# Substitutions in an antibody Fv against a DUF6894 protein

The target was a DUF6894 domain-containing protein from Bradyrhizobium.

Target sequence: MALYYFDTRDNDYFVPDDIGVEIATFDQVKLAASQAMADFAKDVLPGSVVRILSIEVRDSSGPVLRVVLRFEIEHQLAH

Starting heavy (HC) and light (LC) chains, each numbered sequentially: VH: QVQLVQSGAEVKKPGSSVKVSCKASGGISSAFLASWVRQAPGQGLEYLGYIYSVFDARNYNEKFKGRVTITADKSTSTAYMELSSLRSEDTAVYYCARGDYFMPEDGSVFKVWGQGTMVTVSS VL: DVVMTQSPLSLPVTLGQPASISCRSSQSLLNDHGNTLLNWFQQRPGQSPRRLIYKASNRSSGVPDRFSGSGSGTDFTLKISRVEAEDVGVYYCMQTLERPWTFGQGTKLEIK

Predicted structure:
Amino acid sequence: MALYYFDTRDNDYFVPDDIGVEIATFDQVKLAASQAMADFAKDVLPGSVVRILSIEVRDSSGPVLRVVLRFEIEHQLAH
Amino acid sequence: QVQLVQSGAEVKKPGSSVKVSCKASGGISSAFLASWVRQAPGQGLEYLGYIYSVFDARNYNEKFKGRVTITADKSTSTAYMELSSLRSEDTAVYYCARGDYFMPEDGSVFKVWGQGTMVTVSS
Amino acid sequence: DVVMTQSPLSLPVTLGQPASISCRSSQSLLNDHGNTLLNWFQQRPGQSPRRLIYKASNRSSGVPDRFSGSGSGTDFTLKISRVEAEDVGVYYCMQTLERPWTFGQGTKLEIK
């Protein structure tokens, strides 16, 4: 078990994770980061036109994983 | 504005269990941390544990020796705390508190509190 | 466990005068990312606690600006610049650096 912090970024706005999560394996860290991104997107994307989200995972040694979602609605002309 | 509504007061006998619910309404994030705190009559506040819903991660105060179980139902935005093997010294008001994980400035803990649930343990 | 010690435990104050509550932790509350994980709560008589201050000095939304938090390391202070009648209650500090999370004993503020 190691302690990982899942910081969030919404465009230029950054929110550090001050709590952390104990996770046994790095495969589980990747799954947790992917799940966190899905939940994050659900909360903020409805109503958005352009948005860049990231989950930035770190441990006591520094950054270990970054998950990025780039979202855009492109209005298409008829035809 | 998030509001937390807890289940009603309970009177319990020693040795039984109690499960308190805490339902959030308004502006609900799927990513929340729900914490449980209790206050015995005339006493201070005492931490029981939390659940971090995004990760299904839990922490319990070991003072309670595994008697506390905290769960969440993300579809109903409801957290639960169950305390087993009740003793008279467990008589207290039980509070839930929440913070949203993805909210920008306010930090992720104890931002909003429920109204409290009185649990009375008596023989 | 991190021990949180408040003083005074009882604080009679005249309306309109300042009040100051001290909280000391048994270890530094500064985390690896430069955040100080100290919170202040107010509990009015018969009510649930309410968060006033997070991260030692940040005022929660909707909290009047007469409330301020300060301090670093192990020594923290909550100040009320002008006490109002609605400020009566018990004030708690709380740390969220180390598990289990712990509260101070509380400070009962009363109007004399």

All structures and binding effects described here were predicted by computation rather than measured.

## 1. HC V54L, HC F55Y and LC L37I

In the starting template, HC Val54 grazed target Gln35, HC Phe55 rested on target Ala32, and LC Leu37 lay against target Asp18. Together, the substitutions were predicted to weaken binding greatly. No reliable pose emerged, so contacts could not explain the loss.

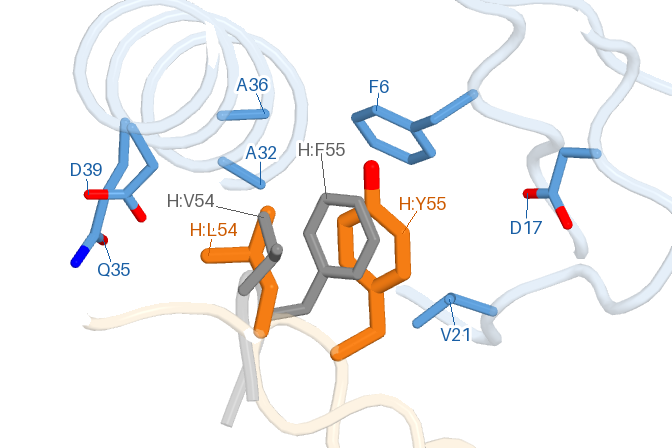
HC F55Y and V54L near target Ala32, Gln35 and Ala36, with old side chains gray, new ones orange and target residues blue. The close-ups each come from a single predicted structure, whose polar contacts are dashed; the discussion ignores those that don't recur across predictions.

## 2. HC Y101L and F102Y

In CDR-H3, HC Tyr101 contacted target Phe6 and Asp17, while HC Phe102 met target Thr8. This variant was predicted to weaken binding. HC Tyr102 reached target Asp39 and Phe40, but HC Leu101 only brushed target Thr8. Losing the ring at HC 101 may have outweighed the new helix contacts.

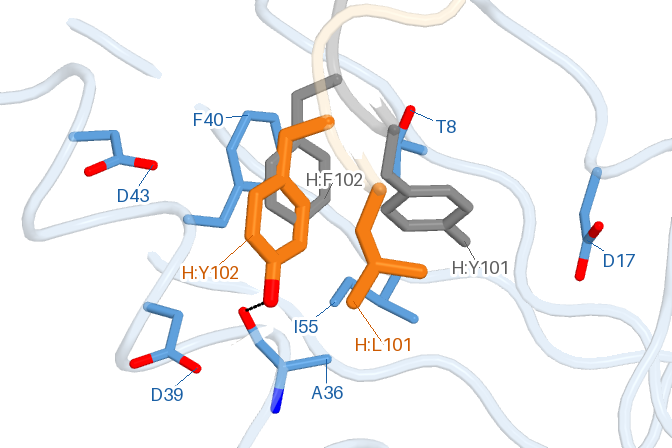
HC F102Y and Y101L with target Thr8, Asp17, Asp39 and Phe40.

## 3. HC S30T, HC F102Y and LC R99K

HC Ser30 skimmed target Asp39, HC Phe102 touched target Thr8, and LC Arg99 hydrogen-bonded to the backbone of target Ile19. The substitutions were predicted to strengthen binding, and the variant became the template.

HC Tyr102 kept target Thr8 and added Phe40 and Asp43, while HC Tyr50 and Tyr52 gained contact with target Ile19 and Asp17, respectively. HC Thr30 and LC Lys99 made only marginal contacts. Tyrosine plausibly suited this mixed aromatic and acidic patch, though its effect was not isolated.

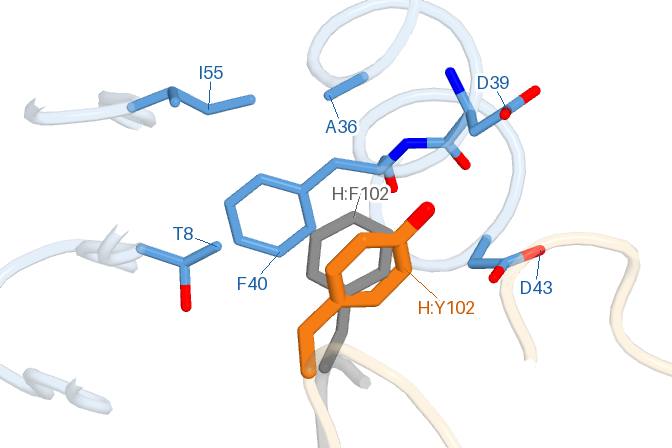
HC F102Y with target Thr8, Phe40 and Asp43.

## 4. HC A57I and Y102F

HC Ala57, in CDR-H2, lightly touched target Val21, and HC Tyr102 spanned target Thr8, Phe40 and Asp43. Weaker binding was predicted for the pair. HC Ile57 settled against target Val21, but HC Phe102 contacted target Asp39 instead of Asp43, and HC Tyr101 lost its hold on target Thr8 and the Phe6 backbone. The missing hydroxyl may have helped position CDR-H3.

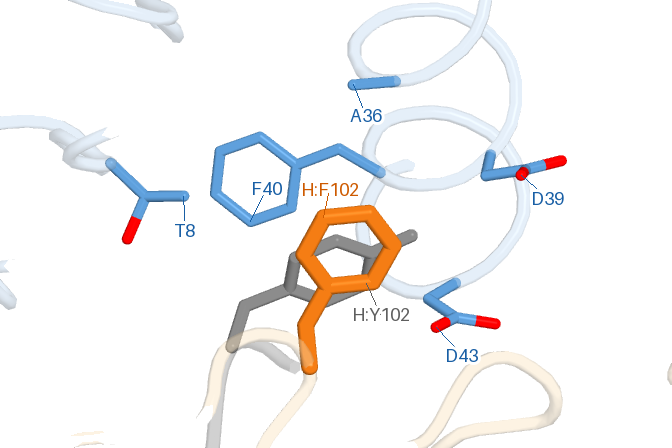
HC Y102F with target Thr8, Asp39, Phe40 and Asp43.

## 5. HC S29R and A31G

In CDR-H1, HC Ser29 and Ala31 both grazed target Asp43, and the alanine also approached target Asp39. Replacing them was predicted to strengthen binding, and both substitutions entered the template.

The HC Gly31 backbone hydrogen-bonded to target Asp43, while HC Arg29 remained peripheral. That bond, or added positive charge near the acidic helix, could have supplied the gain.

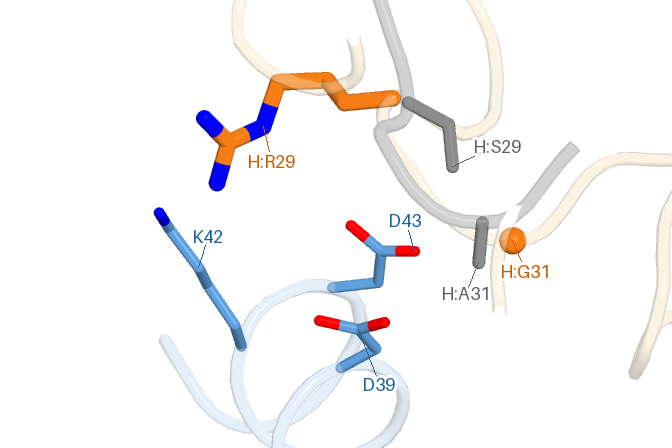
HC A31G and S29R with target Asp39, Lys42 and Asp43.

## 6. HC I28T, HC Y101L and LC H33N

The outgoing residues made light contacts: HC Ile28 with target Asp43, HC Tyr101 with target Thr8 and Val15, and LC His33 with target Tyr5 and Arg58. The combination was predicted to weaken binding.

The pose shifted, and LC Asn33 hydrogen-bonded to target Asp17, Asp18 and Arg58. However, neither new HC residue held a steady contact, and HC Tyr52, Ala57 and Tyr102 each lost packing, which probably outweighed those bonds.

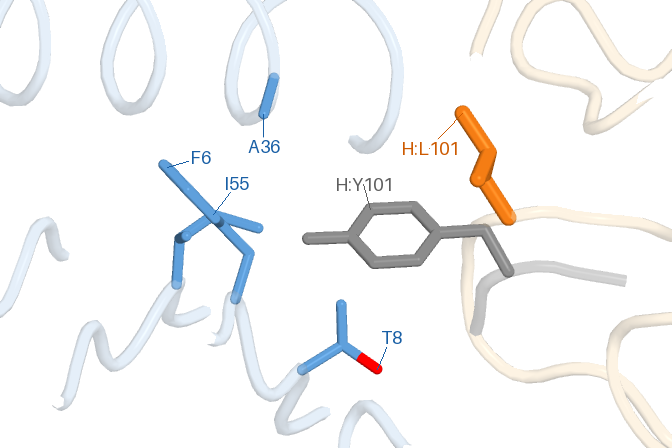
HC Y101L with target Phe6, Thr8, Ala36 and Ile55.

## 7. HC I28T and V54T

HC Ile28 bordered target Asp43, and HC Val54 sat against target Ala36. Predicted binding was essentially unchanged, so the template stood. HC Thr54 added packing against target Gln35 and Asp39 and a hydrogen bond to the latter, while HC Thr28 stayed marginal. Among other adjustments, HC Val109 lost target Ile19, so gains and losses may have cancelled.

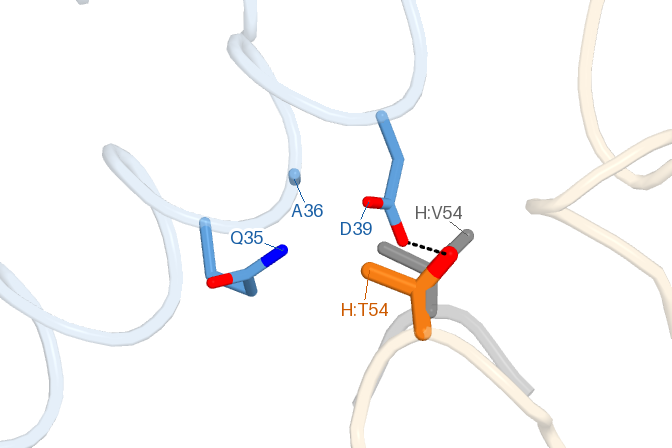
HC V54T with target Gln35, Ala36 and Asp39.

## 8. HC Y52F and Y101A

HC Tyr52 hydrogen-bonded to target Asp17 and covered Ile19 and Val21, whereas HC Tyr101 brushed target Thr8 and Val15. These substitutions were predicted to weaken binding sharply. HC Phe52 retained only target Val21, and HC Ala101 had no stable partner. The HC Tyr52 hydroxyl likely anchored its ring on the target loop, although truncating HC Tyr101 may also have been costly.

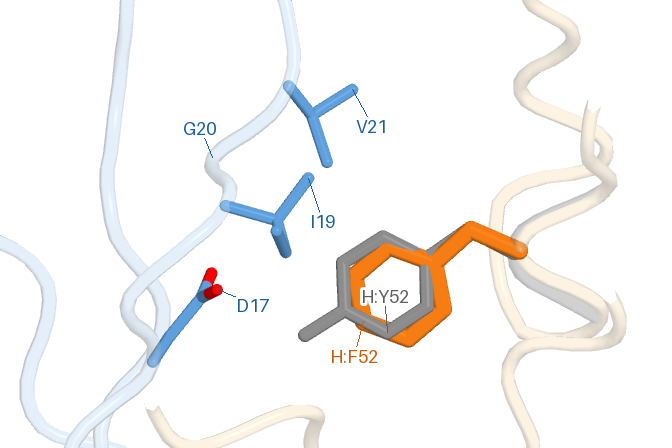
HC Y52F with target Asp17, Ile19 and Val21.

## 9. HC F55T, HC P104V and LC N35K

HC Phe55 nestled among target Phe6, Val21, Ala32 and Ala36, HC Pro104 met target Tyr13, and LC Asn35 lacked a steady partner. Much weaker binding was predicted.

The Fv adopted a different pose, with HC Thr55 hydrogen-bonded to target Thr8, HC Val104 on target Val15 and LC Lys35 unengaged. Threonine was probably too small and polar for the hydrophobic patch that phenylalanine had covered.

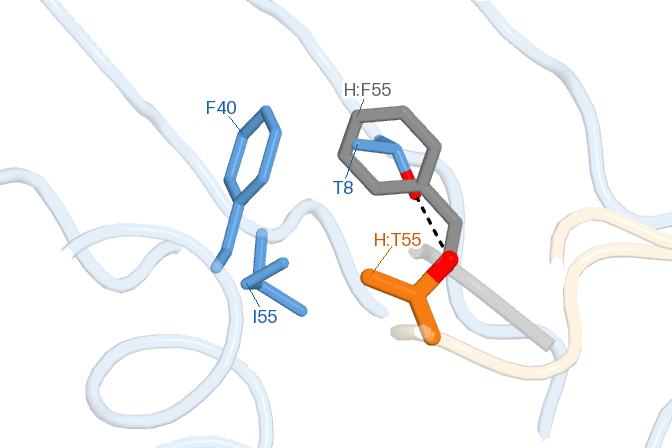
HC F55T with target Thr8, Phe40 and Ile55, the old binder superimposed on the new pose.

## 10. HC V54T, M103S and K111A

HC Val54 contacted target Ala36. In CDR-H3, HC Met103 skimmed target Val15 and HC Lys111 made no lasting contact. Predicted to strengthen binding, this variant became the template.

HC Thr54 again hydrogen-bonded to target Asp39, offering a hydroxyl within a valine-like shape. HC Arg29, Thr30 and Pro104 gained packing against target Asp43, Lys42 and Val15, respectively. Because V54T had brought no net gain alongside I28T, the CDR-H3 substitutions may have helped indirectly; neither added a contact itself.

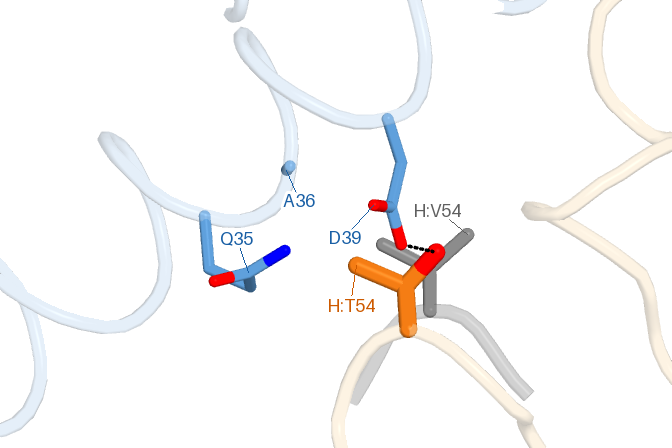
HC V54T beside target Gln35, Ala36 and Asp39.

## 11. HC R29K, G31S and Y52L

HC Arg29 and the HC Gly31 backbone engaged target Asp43, while HC Tyr52 held target Asp17, Ile19 and Val21. The variant was predicted to weaken binding. HC Lys29 and Ser31 preserved their predecessors' contacts, but HC Leu52 scarcely reached the target. Losing that tyrosine was the likeliest cause, even though HC Tyr101 picked up a hydrogen bond to target Asp17.

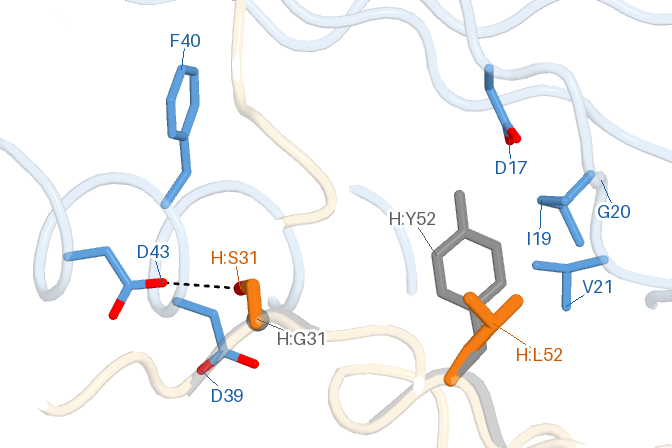
HC Y52L and G31S with target Asp17, Ile19, Val21 and Asp43.

## 12. LC H33N and N35H

In CDR-L1, LC His33 lay against target Phe14 and Pro16, and LC Asn35 grazed target Pro16 and Asp18. The exchange left predicted binding about level and was not retained. Both new residues hydrogen-bonded to target Asp18; LC Asn33 also bonded to target Arg58, and LC His35 covered target Pro16. Polar contacts apparently just compensated for lost aromatic packing.

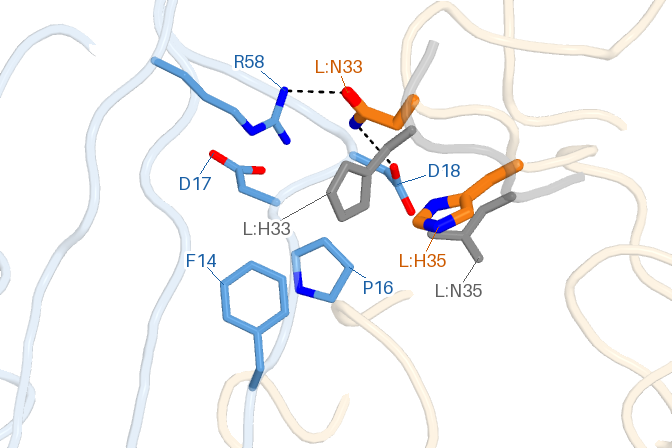
LC H33N and N35H with target Phe14, Pro16, Asp18 and Arg58.

## 13. HC A57K and LC N31Q

HC Ala57 rested on target Val21, and LC Asn31 hydrogen-bonded to target Asp18. Lengthening both was predicted to weaken binding severely. HC Lys57 still met target Val21, LC Gln31 bonded to the target Asp18 backbone instead, and HC Thr54 lost its Gln35 packing and Asp39 bond on the target helix. A charge beside hydrophobic valine, or altered hydrogen-bond geometry, could have been responsible.

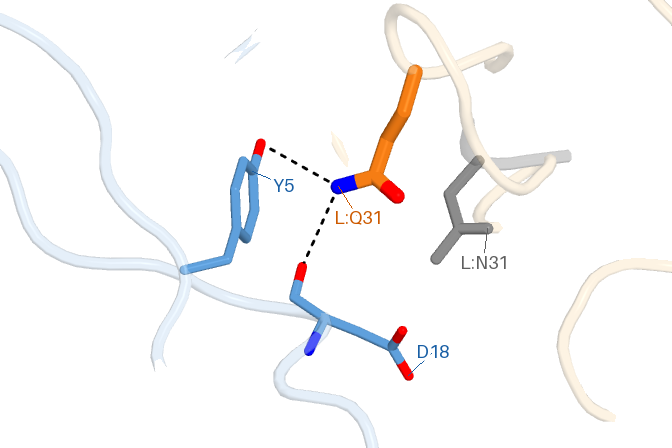
LC N31Q with target Tyr5 and Asp18.

## 14. HC T54H and Y102S

HC Thr54 engaged target Gln35, Ala36 and Asp39, while HC Tyr102 contacted target Phe40 and hydrogen-bonded to Asp43. Here the prediction was for far weaker binding. In a shifted pose, HC His54 kept the bond to target Asp39, but HC Ser102 disengaged and CDR-H1 lost packing. Serine's hydroxyl presumably could not reach the helix without the intervening ring.

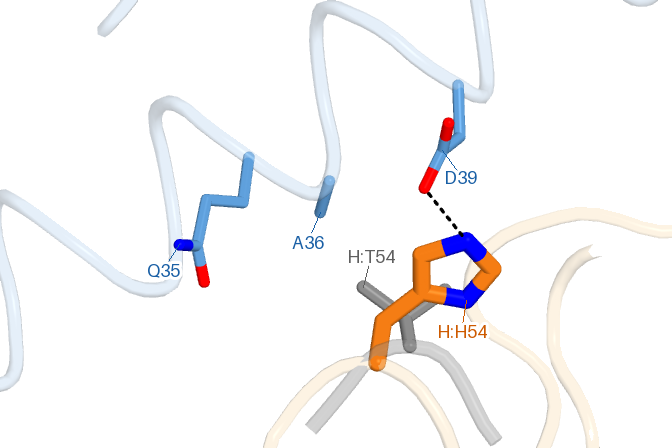
HC T54H with target Gln35, Ala36 and Asp39.

## 15. HC T30H, LC N31L and LC L37K

HC Thr30 hydrogen-bonded to target Asp43 and the Asp39 backbone. LC Asn31 bonded to target Asp18, which LC Leu37 also touched. Little change in binding was predicted, and the template stayed.

HC His30 kept the bonds to target Asp43. LC Leu31 lost the bond to target Asp18, but LC Lys37 formed a salt bridge there, perhaps an even trade.

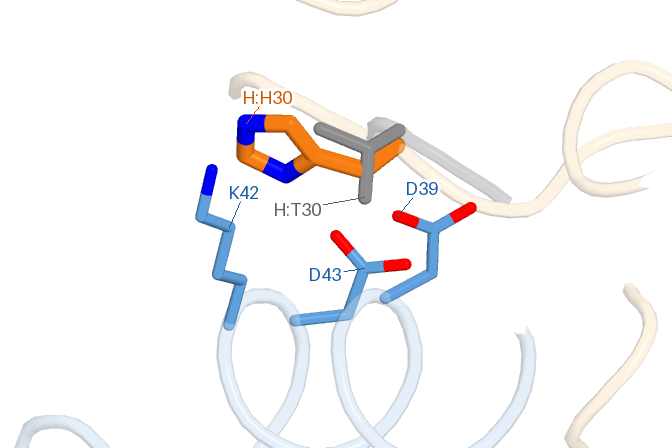
HC T30H with target Asp39, Lys42 and Asp43.

## What the target wants from a binder

Variant 10 was best overall and was predicted to bind much more strongly than the start. It carried HC S29R, S30T, A31G, V54T, F102Y, M103S and K111A, plus LC R99K.

Final sequences: VH: QVQLVQSGAEVKKPGSSVKVSCKASGGIRTGFLASWVRQAPGQGLEYLGYIYSTFDARNYNEKFKGRVTITADKSTSTAYMELSSLRSEDTAVYYCARGDYYSPEDGSVFAVWGQGTMVTVSS VL: DVVMTQSPLSLPVTLGQPASISCRSSQSLLNDHGNTLLNWFQQRPGQSPRRLIYKASNRSSGVPDRFSGSGSGTDFTLKISRVEAEDVGVYYCMQTLEKPWTFGQGTKLEIK

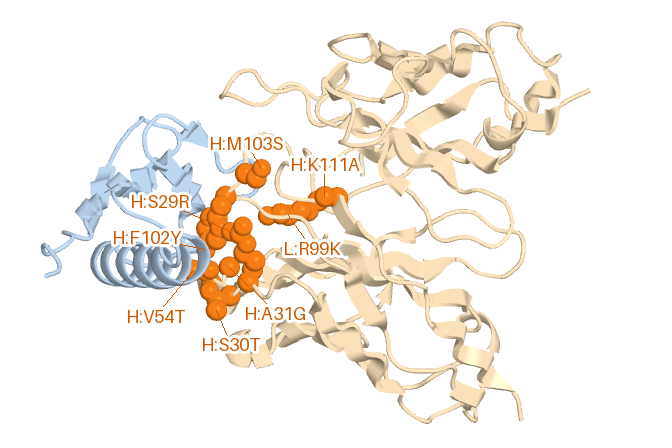
The final complex, with the target pale blue, the binder pale orange and side chains differing from the start as orange spheres.

Every variant combined substitutions, so individual preferences remain inferences. The predictions favored an aromatic core: HC Tyr52 across target Asp17, Ile19 and Val21, HC Phe55 on the hydrophobic patch around target Phe6 and Ala32, HC Tyr101 by target Thr8, and HC Tyr102 against target Phe40 and Asp43.

Around this core, they favored hydrogen-bond donors and positive charge facing the target's aspartates: HC Thr54 at Asp39, HC Arg29, Thr30 and the Gly31 backbone at Asp43, and LC Asn31 and Lys55 at Asp18. CDR-L1 tolerated some exchanges that preserved polar contact with target Asp18.

They disfavored variants that shrank any of the four core aromatics, removed the hydroxyl at HC 52 or 102, or put bulky side chains at HC 54 or 57.